Client: Which surface of the target does this minibinder cover?

Consultant: It covers an exposed strand and the neighboring helices of phosphopantetheine adenylyltransferase from Alphaproteobacteria, a largely hydrophobic patch with charged edges. The binder's first strand pairs with that strand, and its third helix lies alongside. All structures and binding effects here are predicted by computation, not measured in a laboratory.

Client: The target sequence is: MKIGLYPGTFDPITYGHMDIISRAVKLVDKLVIGVAVNESKGPLFSVEERVEMVLQETAEFAKDAVIEAKPFNNLLIHFADQCNAHAIVRGLRAVSDFEYEFQMVAMNQKMDSSIETVFLMADPEHQAVSSRLVKEIARLDGDIDLFVPDGVSQRLYAKYGKTK

The starting binder, our first working design, is: MRKEEIKEYRNGYRYTLVLPVPEKYKYIIEKLREELEKNGGTVYEIEVKKFGDTYFVIISFYSSSEEDILEDMKEIIEFYLELMEEARR

Predicted starting complex, target first:
Amino acid sequence: MKIGLYPGTFDPITYGHMDIISRAVKLVDKLVIGVAVNESKGPLFSVEERVEMVLQETAEFAKDAVIEAKPFNNLLIHFADQCNAHAIVRGLRAVSDFEYEFQMVAMNQKMDSSIETVFLMADPEHQAVSSRLVKEIARLDGDIDLFVPDGVSQRLYAKYGKTK
Amino acid sequence: MRKEEIKEYRNGYRYTLVLPVPEKYKYIIEKLREELEKNGGTVYEIEVKKFGDTYFVIISFYSSSEEDILEDMKEIIEFYLELMEEARR
């Protein structure tokens, strides 16, 4: 059984993340979506909220692979071992993302060479916007429906004390 | 690339890149193959899988130098993005 790990903060999950997940599930038998706790970074949503949103929004892709969402607060490579992951999936939007991601991955490769890193290029035909920018647009009363599903949009506006 | 060449790099580095190509732009796959053949810095394998209306072009790069892999992957990513942008026009 091929097990892949897709790590991220998912604060919140976006259509960009879902694009990568929709492709990753076609390459593995099981996809573990690792939700980084990241307490020191002050995420807008609790880790429990982020895990819940991830599971809700990715249910449609479960036809292609078993999907799990699990929080983690340890080193990525150690979490990958705990999940019995064969591959760590990294999503890319642009060349600048790749250089940064490659540097981080090279460090993990030196720690455990038994786990492969797979870079998935985002679909250039779909406009992907980072969670950080989505949050900024929502805070400024912008429309975010193009970037996140309705369930996520409602939760995000609620965090800023707004209604749609 | 031949299996003998890949076996020679077994103690080196391996990284995999997956590029989605819509069926309507299938010609991009051959352009990617041609671009990879120009590169001499790494050994590579290429596999193409179709899922629905999208091809996954799966490229594995092998080298004793991570820096060579970084450069070759960067070049193919740049070329792919340029082709996709041109295709959308």

What does the binder mutation L19H do? L19, in the first strand, rests against target M121.

Consultant: Predicted affinity decreases. Histidine still reaches M121, but its polar ring is probably a poorer partner for methionine than leucine is.

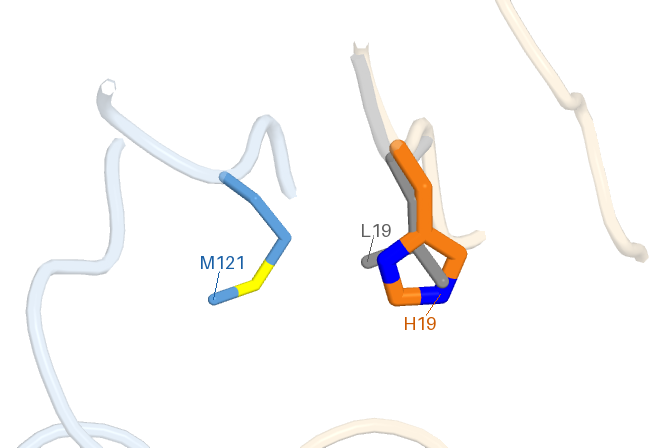
L19H beside target M121, with the old side chain gray, the new one orange and the target's residues blue. These views use one predicted model apiece and draw its polar contacts as dashes; the text follows the consensus of the predictions, so the two can differ.

Client: And Y80I? This third-helix tyrosine lies against target M121 and P124.

Consultant: It is disfavored by the calculation. Isoleucine makes no lasting target contact, although binder L17 now meets target F119. The shorter side chain apparently cannot span the gap the ring fills.

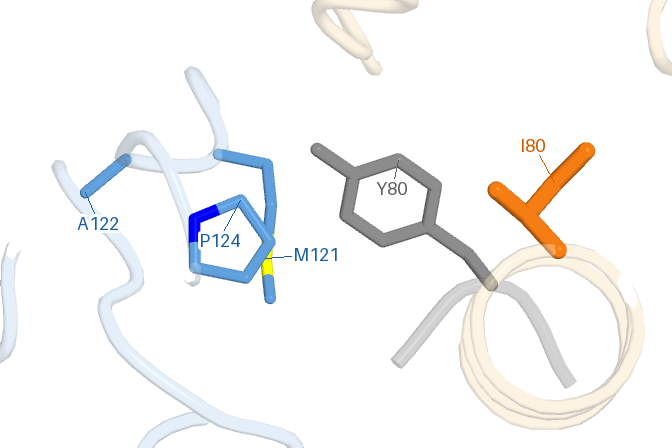
Y80I near target M121, A122 and P124.

Client: What about E66R+I77R in the same helix? E66 touches target F102, and I77 touches target F98 and M121.

Consultant: Predicted affinity decreases. Both arginines keep those partners. R66 adds target M107, and R77 hydrogen-bonds to the target backbone at R93, A94 and S96. Other contacts shift, with binder K74 losing its packing against target V95 and E99. Burying a charge at position 77 may cost more than the bonds repay, but either mutation could be responsible.

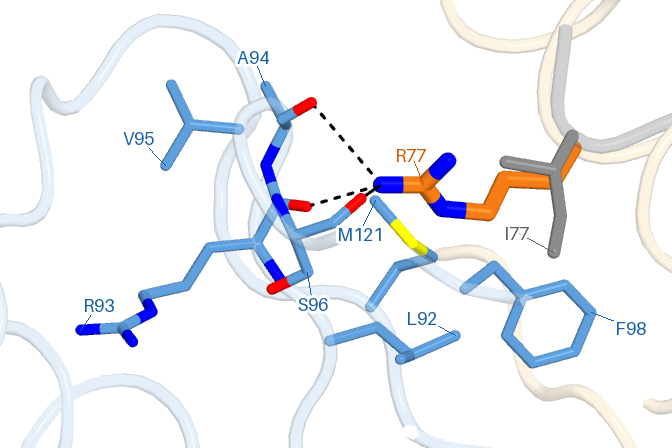
I77R among target R93, A94, S96, F98 and M121.

Client: F51, in the binder's second strand, leans on target K26. How does F51L fare?

Consultant: The calculation disfavors it. Leucine still touches K26, but a flat ring may cover the lysine's hydrocarbon stem better.

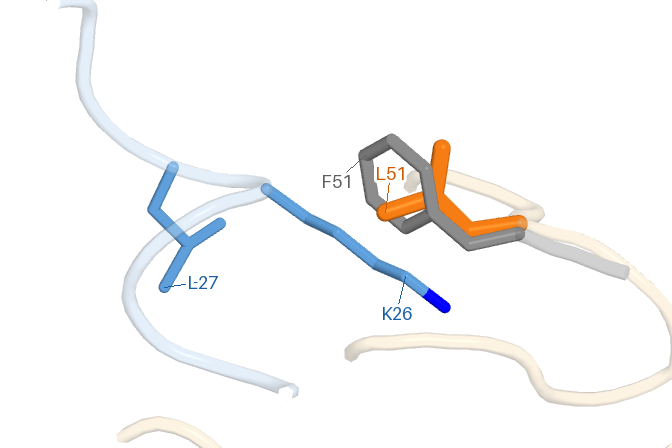
F51L beside target K26 and L27.

Client: What of L17F+L70F? First-strand L17 only grazes target L92 and F119, while third-helix L70 sits against target F98 and F102.

Consultant: Predicted affinity is about the same, so the starting binder remains the working design. F17 settles against F119, and F70 adds target E99, while binder K74 loses its packing there. The gains and losses may cancel.

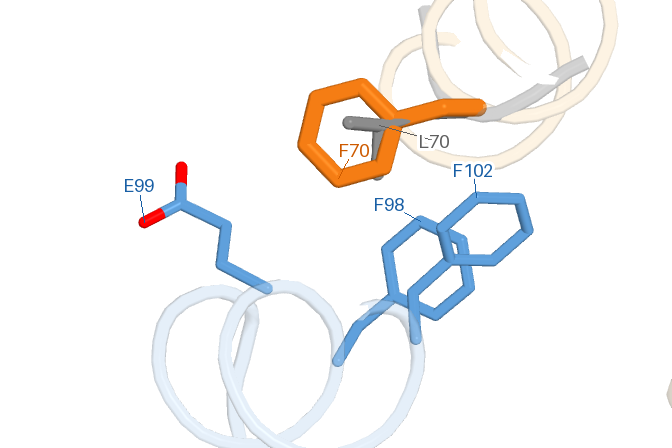
L70F with target F98, E99 and F102.

Client: And R14K+L70A? First-strand R14 forms a salt bridge with target E116, and L70 touches those two phenylalanines.

Consultant: This variant is favored by the calculation and becomes the working design. Lysine keeps the bridge, alanine still meets both rings, and binder Y15 gains target T117. A smaller residue might let the helix sit more comfortably, but neither mutation can be credited alone.

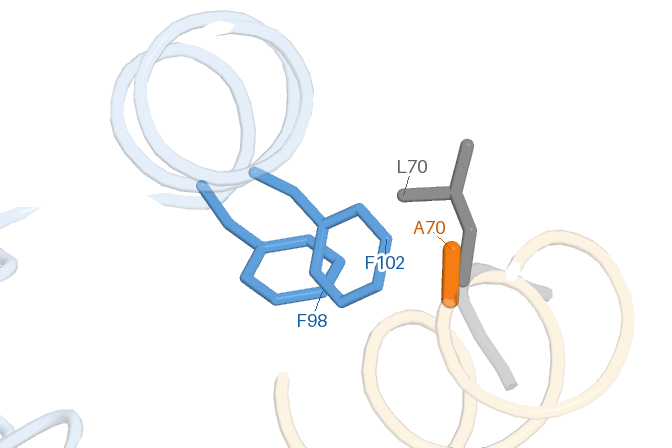
L70A facing target F98 and F102.

Client: How about V18L+K74L? V18 makes backbone hydrogen bonds with target F119 and M121 and touches L120. Third-helix K74 contacts target V95, F98 and E99, forming a salt bridge with the glutamate.

Consultant: Predicted affinity decreases sharply. L18 keeps the strand pairing and adds target L27, while L74 retains V95 and F98 but loses E99. The missing bridge is a plausible cause, as is crowding at position 18.

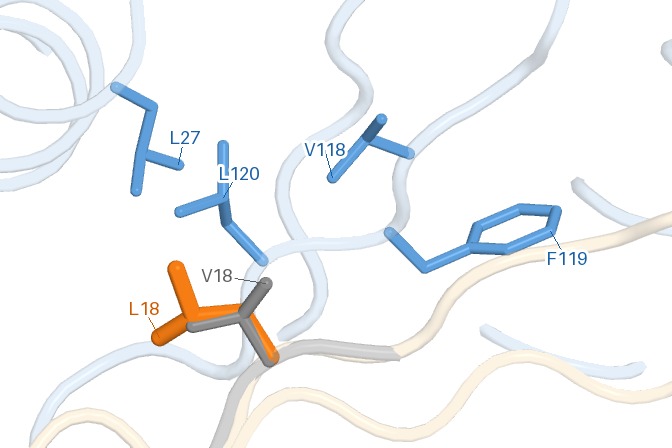
V18L among target L27, V118, F119 and L120.

Client: What happens with I58N+E66Y? Third-strand I58 just brushes target L27. In the working design, E66 touches target F102 and forms a salt bridge with target K110.

Consultant: The pair is strongly disfavored by the calculation. N58 has no stable target contact, and Y66 keeps F102 but trades the bridge for contact with target A106. Asparagine may weaken the binder's own hydrophobic packing, though the tyrosine's share cannot be separated.

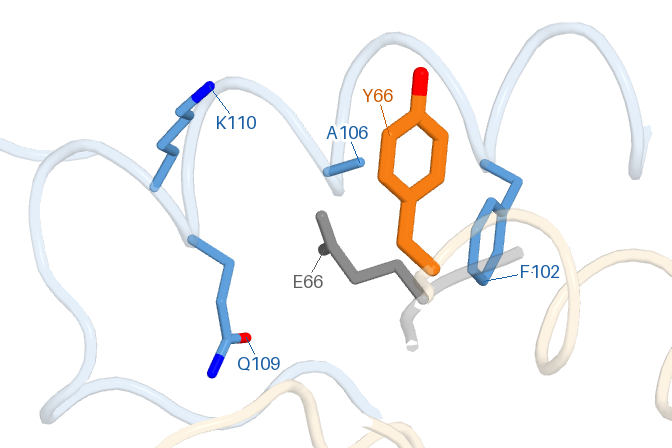
E66Y near target F102, A106, Q109 and K110.

Client: And F51E+E78Q? F51 contacts target K26, and third-helix E78 rests on target V95.

Consultant: Predicted affinity decreases. Both contacts persist, but E51 forms no salt bridge with K26, and binder Y80 loses target P124. Together with F51L, this suggests the ring matters at position 51, although E78Q may contribute.

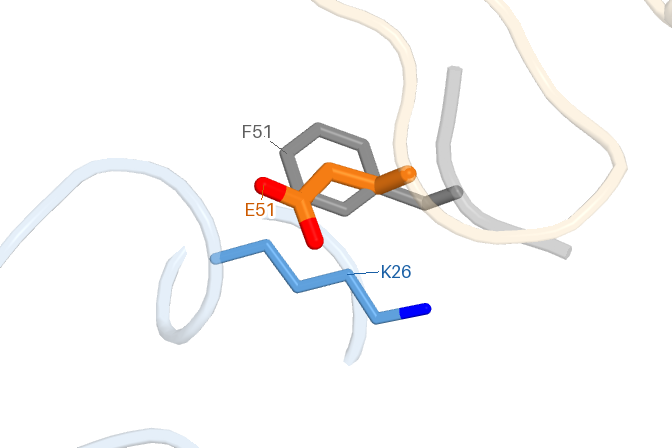
F51E beside target K26.

Client: Binder Y15, in the first strand, nestles against target F102, V105, T117 and F119. What does Y15F change?

Consultant: Predicted affinity holds roughly steady, and the working design keeps tyrosine. Phenylalanine retains those partners and adds target Q109, so the ring seems to matter more than the hydroxyl.

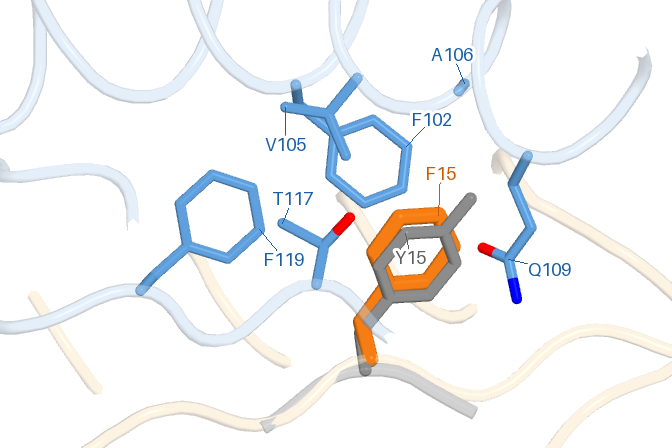
Y15F among target F102, V105, Q109, T117 and F119.

Client: What about T54E? This third-strand threonine hardly reaches target R23.

Consultant: Predicted affinity increases, and T54E joins the working design. Glutamate forms a salt bridge with R23, probably because it supplies both reach and opposite charge. Binder Y15 and L17 also pick up target Q109 and F119, respectively.

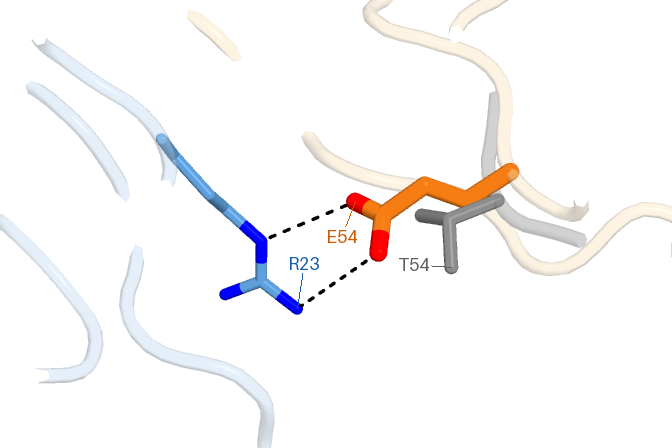
T54E beside target R23.

Client: And E66F+I77L? E66 has target F102 and the K110 bridge, while I77 lies against target F98 and M121.

Consultant: This variant is disfavored by the calculation. F66 touches target F102 and A106 without the bridge, and L77 adds target V95 to its old partners. The contacts don't settle why; a ring at 66 or altered branching at 77 may fit poorly.

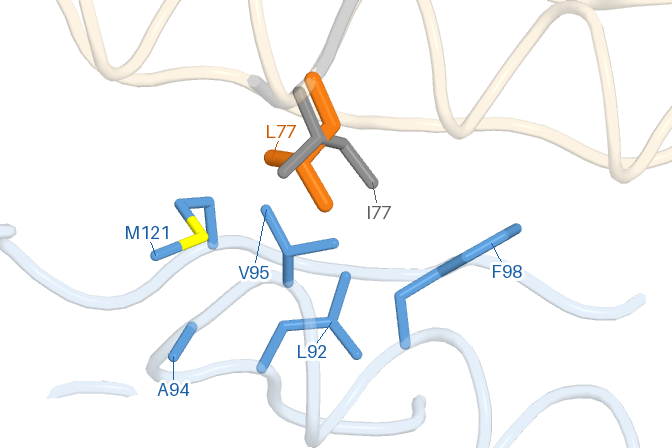
I77L among target V95, F98 and M121.

Client: How does T16I+E66Q do? First-strand T16 pairs through its backbone with target T117 and F119 and touches V118. E66 has the same partners as before.

Consultant: The calculation favors it, and both mutations enter the working design. I16 keeps those contacts, and its branched, nonpolar side chain plausibly suits both a strand and the neighboring valine. Q66 touches target F102 and A106. The K110 bridge disappears, as does one between binder R88 and target D123, so neither seems essential. Which mutation drives the gain is unresolved.

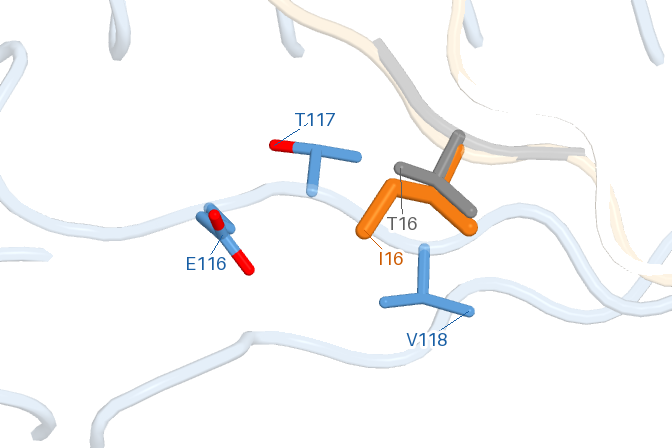
T16I alongside target E116, T117 and V118.

Client: What about E54D+I77A? E54 bridges to target R23, and I77 still contacts target F98 and M121.

Consultant: Predicted affinity decreases. Aspartate loses the bridge, and alanine only skims target V95 and M121. Both side chains appear too short, and new contacts from binder Y13 and L17 evidently don't compensate.

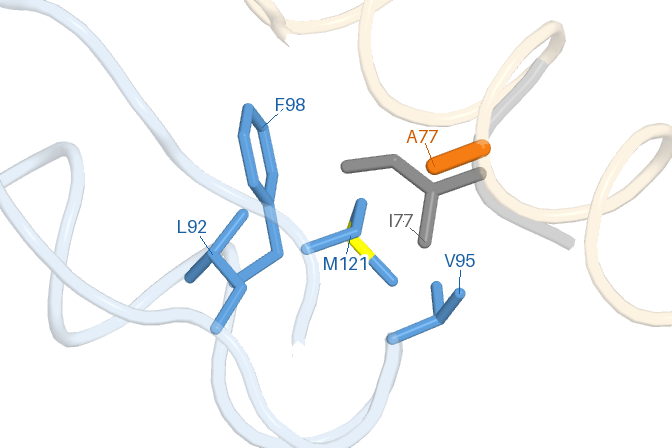
I77A near target L92, V95, F98 and M121.

Client: And E78M, where the glutamate rests on target V95?

Consultant: Predicted affinity is essentially unchanged, so E78 stays. Methionine touches the same valine, suggesting that this contact doesn't depend on charge.

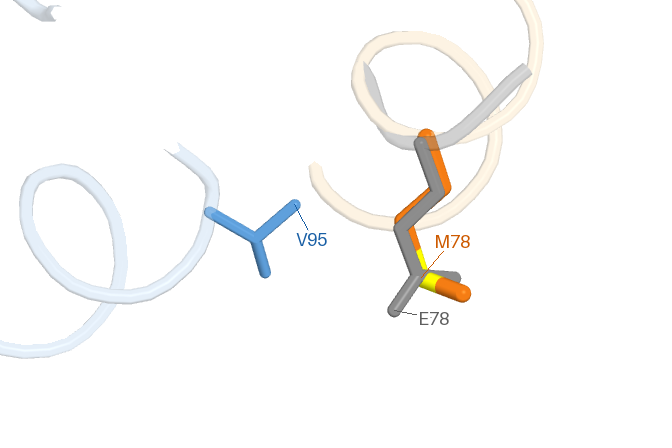
E78M beside target V95.

Client: Which design comes out best overall?

Consultant: The one carrying R14K+T16I+T54E+E66Q+L70A. Its predicted affinity is far above that of the start, and its interface is modelled with confidence.

Its sequence is: MRKEEIKEYRNGYKYILVLPVPEKYKYIIEKLREELEKNGGTVYEIEVKKFGDEYFVIISFYSSSQEDIAEDMKEIIEFYLELMEEARR

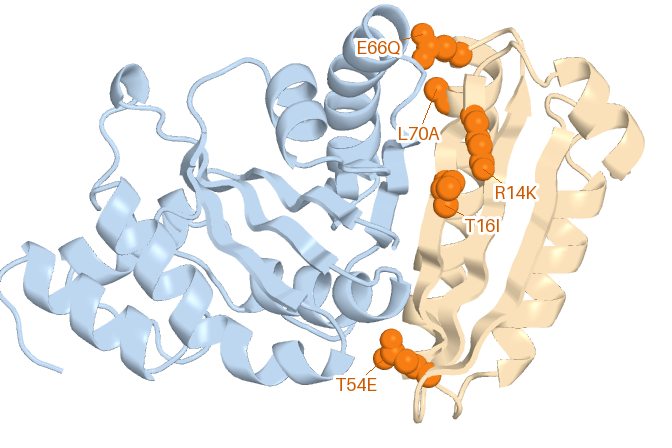
The final complex, with the target pale blue, the binder pale orange and side chains that differ from the start as orange spheres.

Client: So what does this target want from a binder?

Consultant: The predictions favor a paired strand flanked by well-fitted hydrophobic side chains. Binder positions 16 and 18 hydrogen-bond to the backbone of target T117, F119 and M121, with isoleucine and valine in the best design. Nearby, position 15 accepts either tyrosine or phenylalanine, and 19 prefers leucine to histidine.

Along the binder's helix, A70, M73, I77 and Y80 cover the patch formed by target F98, F102, F119, M121 and P124. Alanine at 70 and glutamine at 66 are favored, though each is supported only as part of a pair. At the charged edges, the predictions favor glutamate at 54 for target R23 and an aromatic ring at 51 for target K26. The best design also keeps positive residues at 14 and 74, opposite target E116 and E99.

They argue against removing the rings at 51 and 80. Less certainly, because the evidence comes from paired mutations, they discourage replacing I77, shortening E54, enlarging V18, making position 58 polar, putting a ring or arginine at 66, or removing the charge at 74. Extra contacts alone don't ensure higher predicted affinity: each side chain needs the reach, shape and charge that suit its neighbors.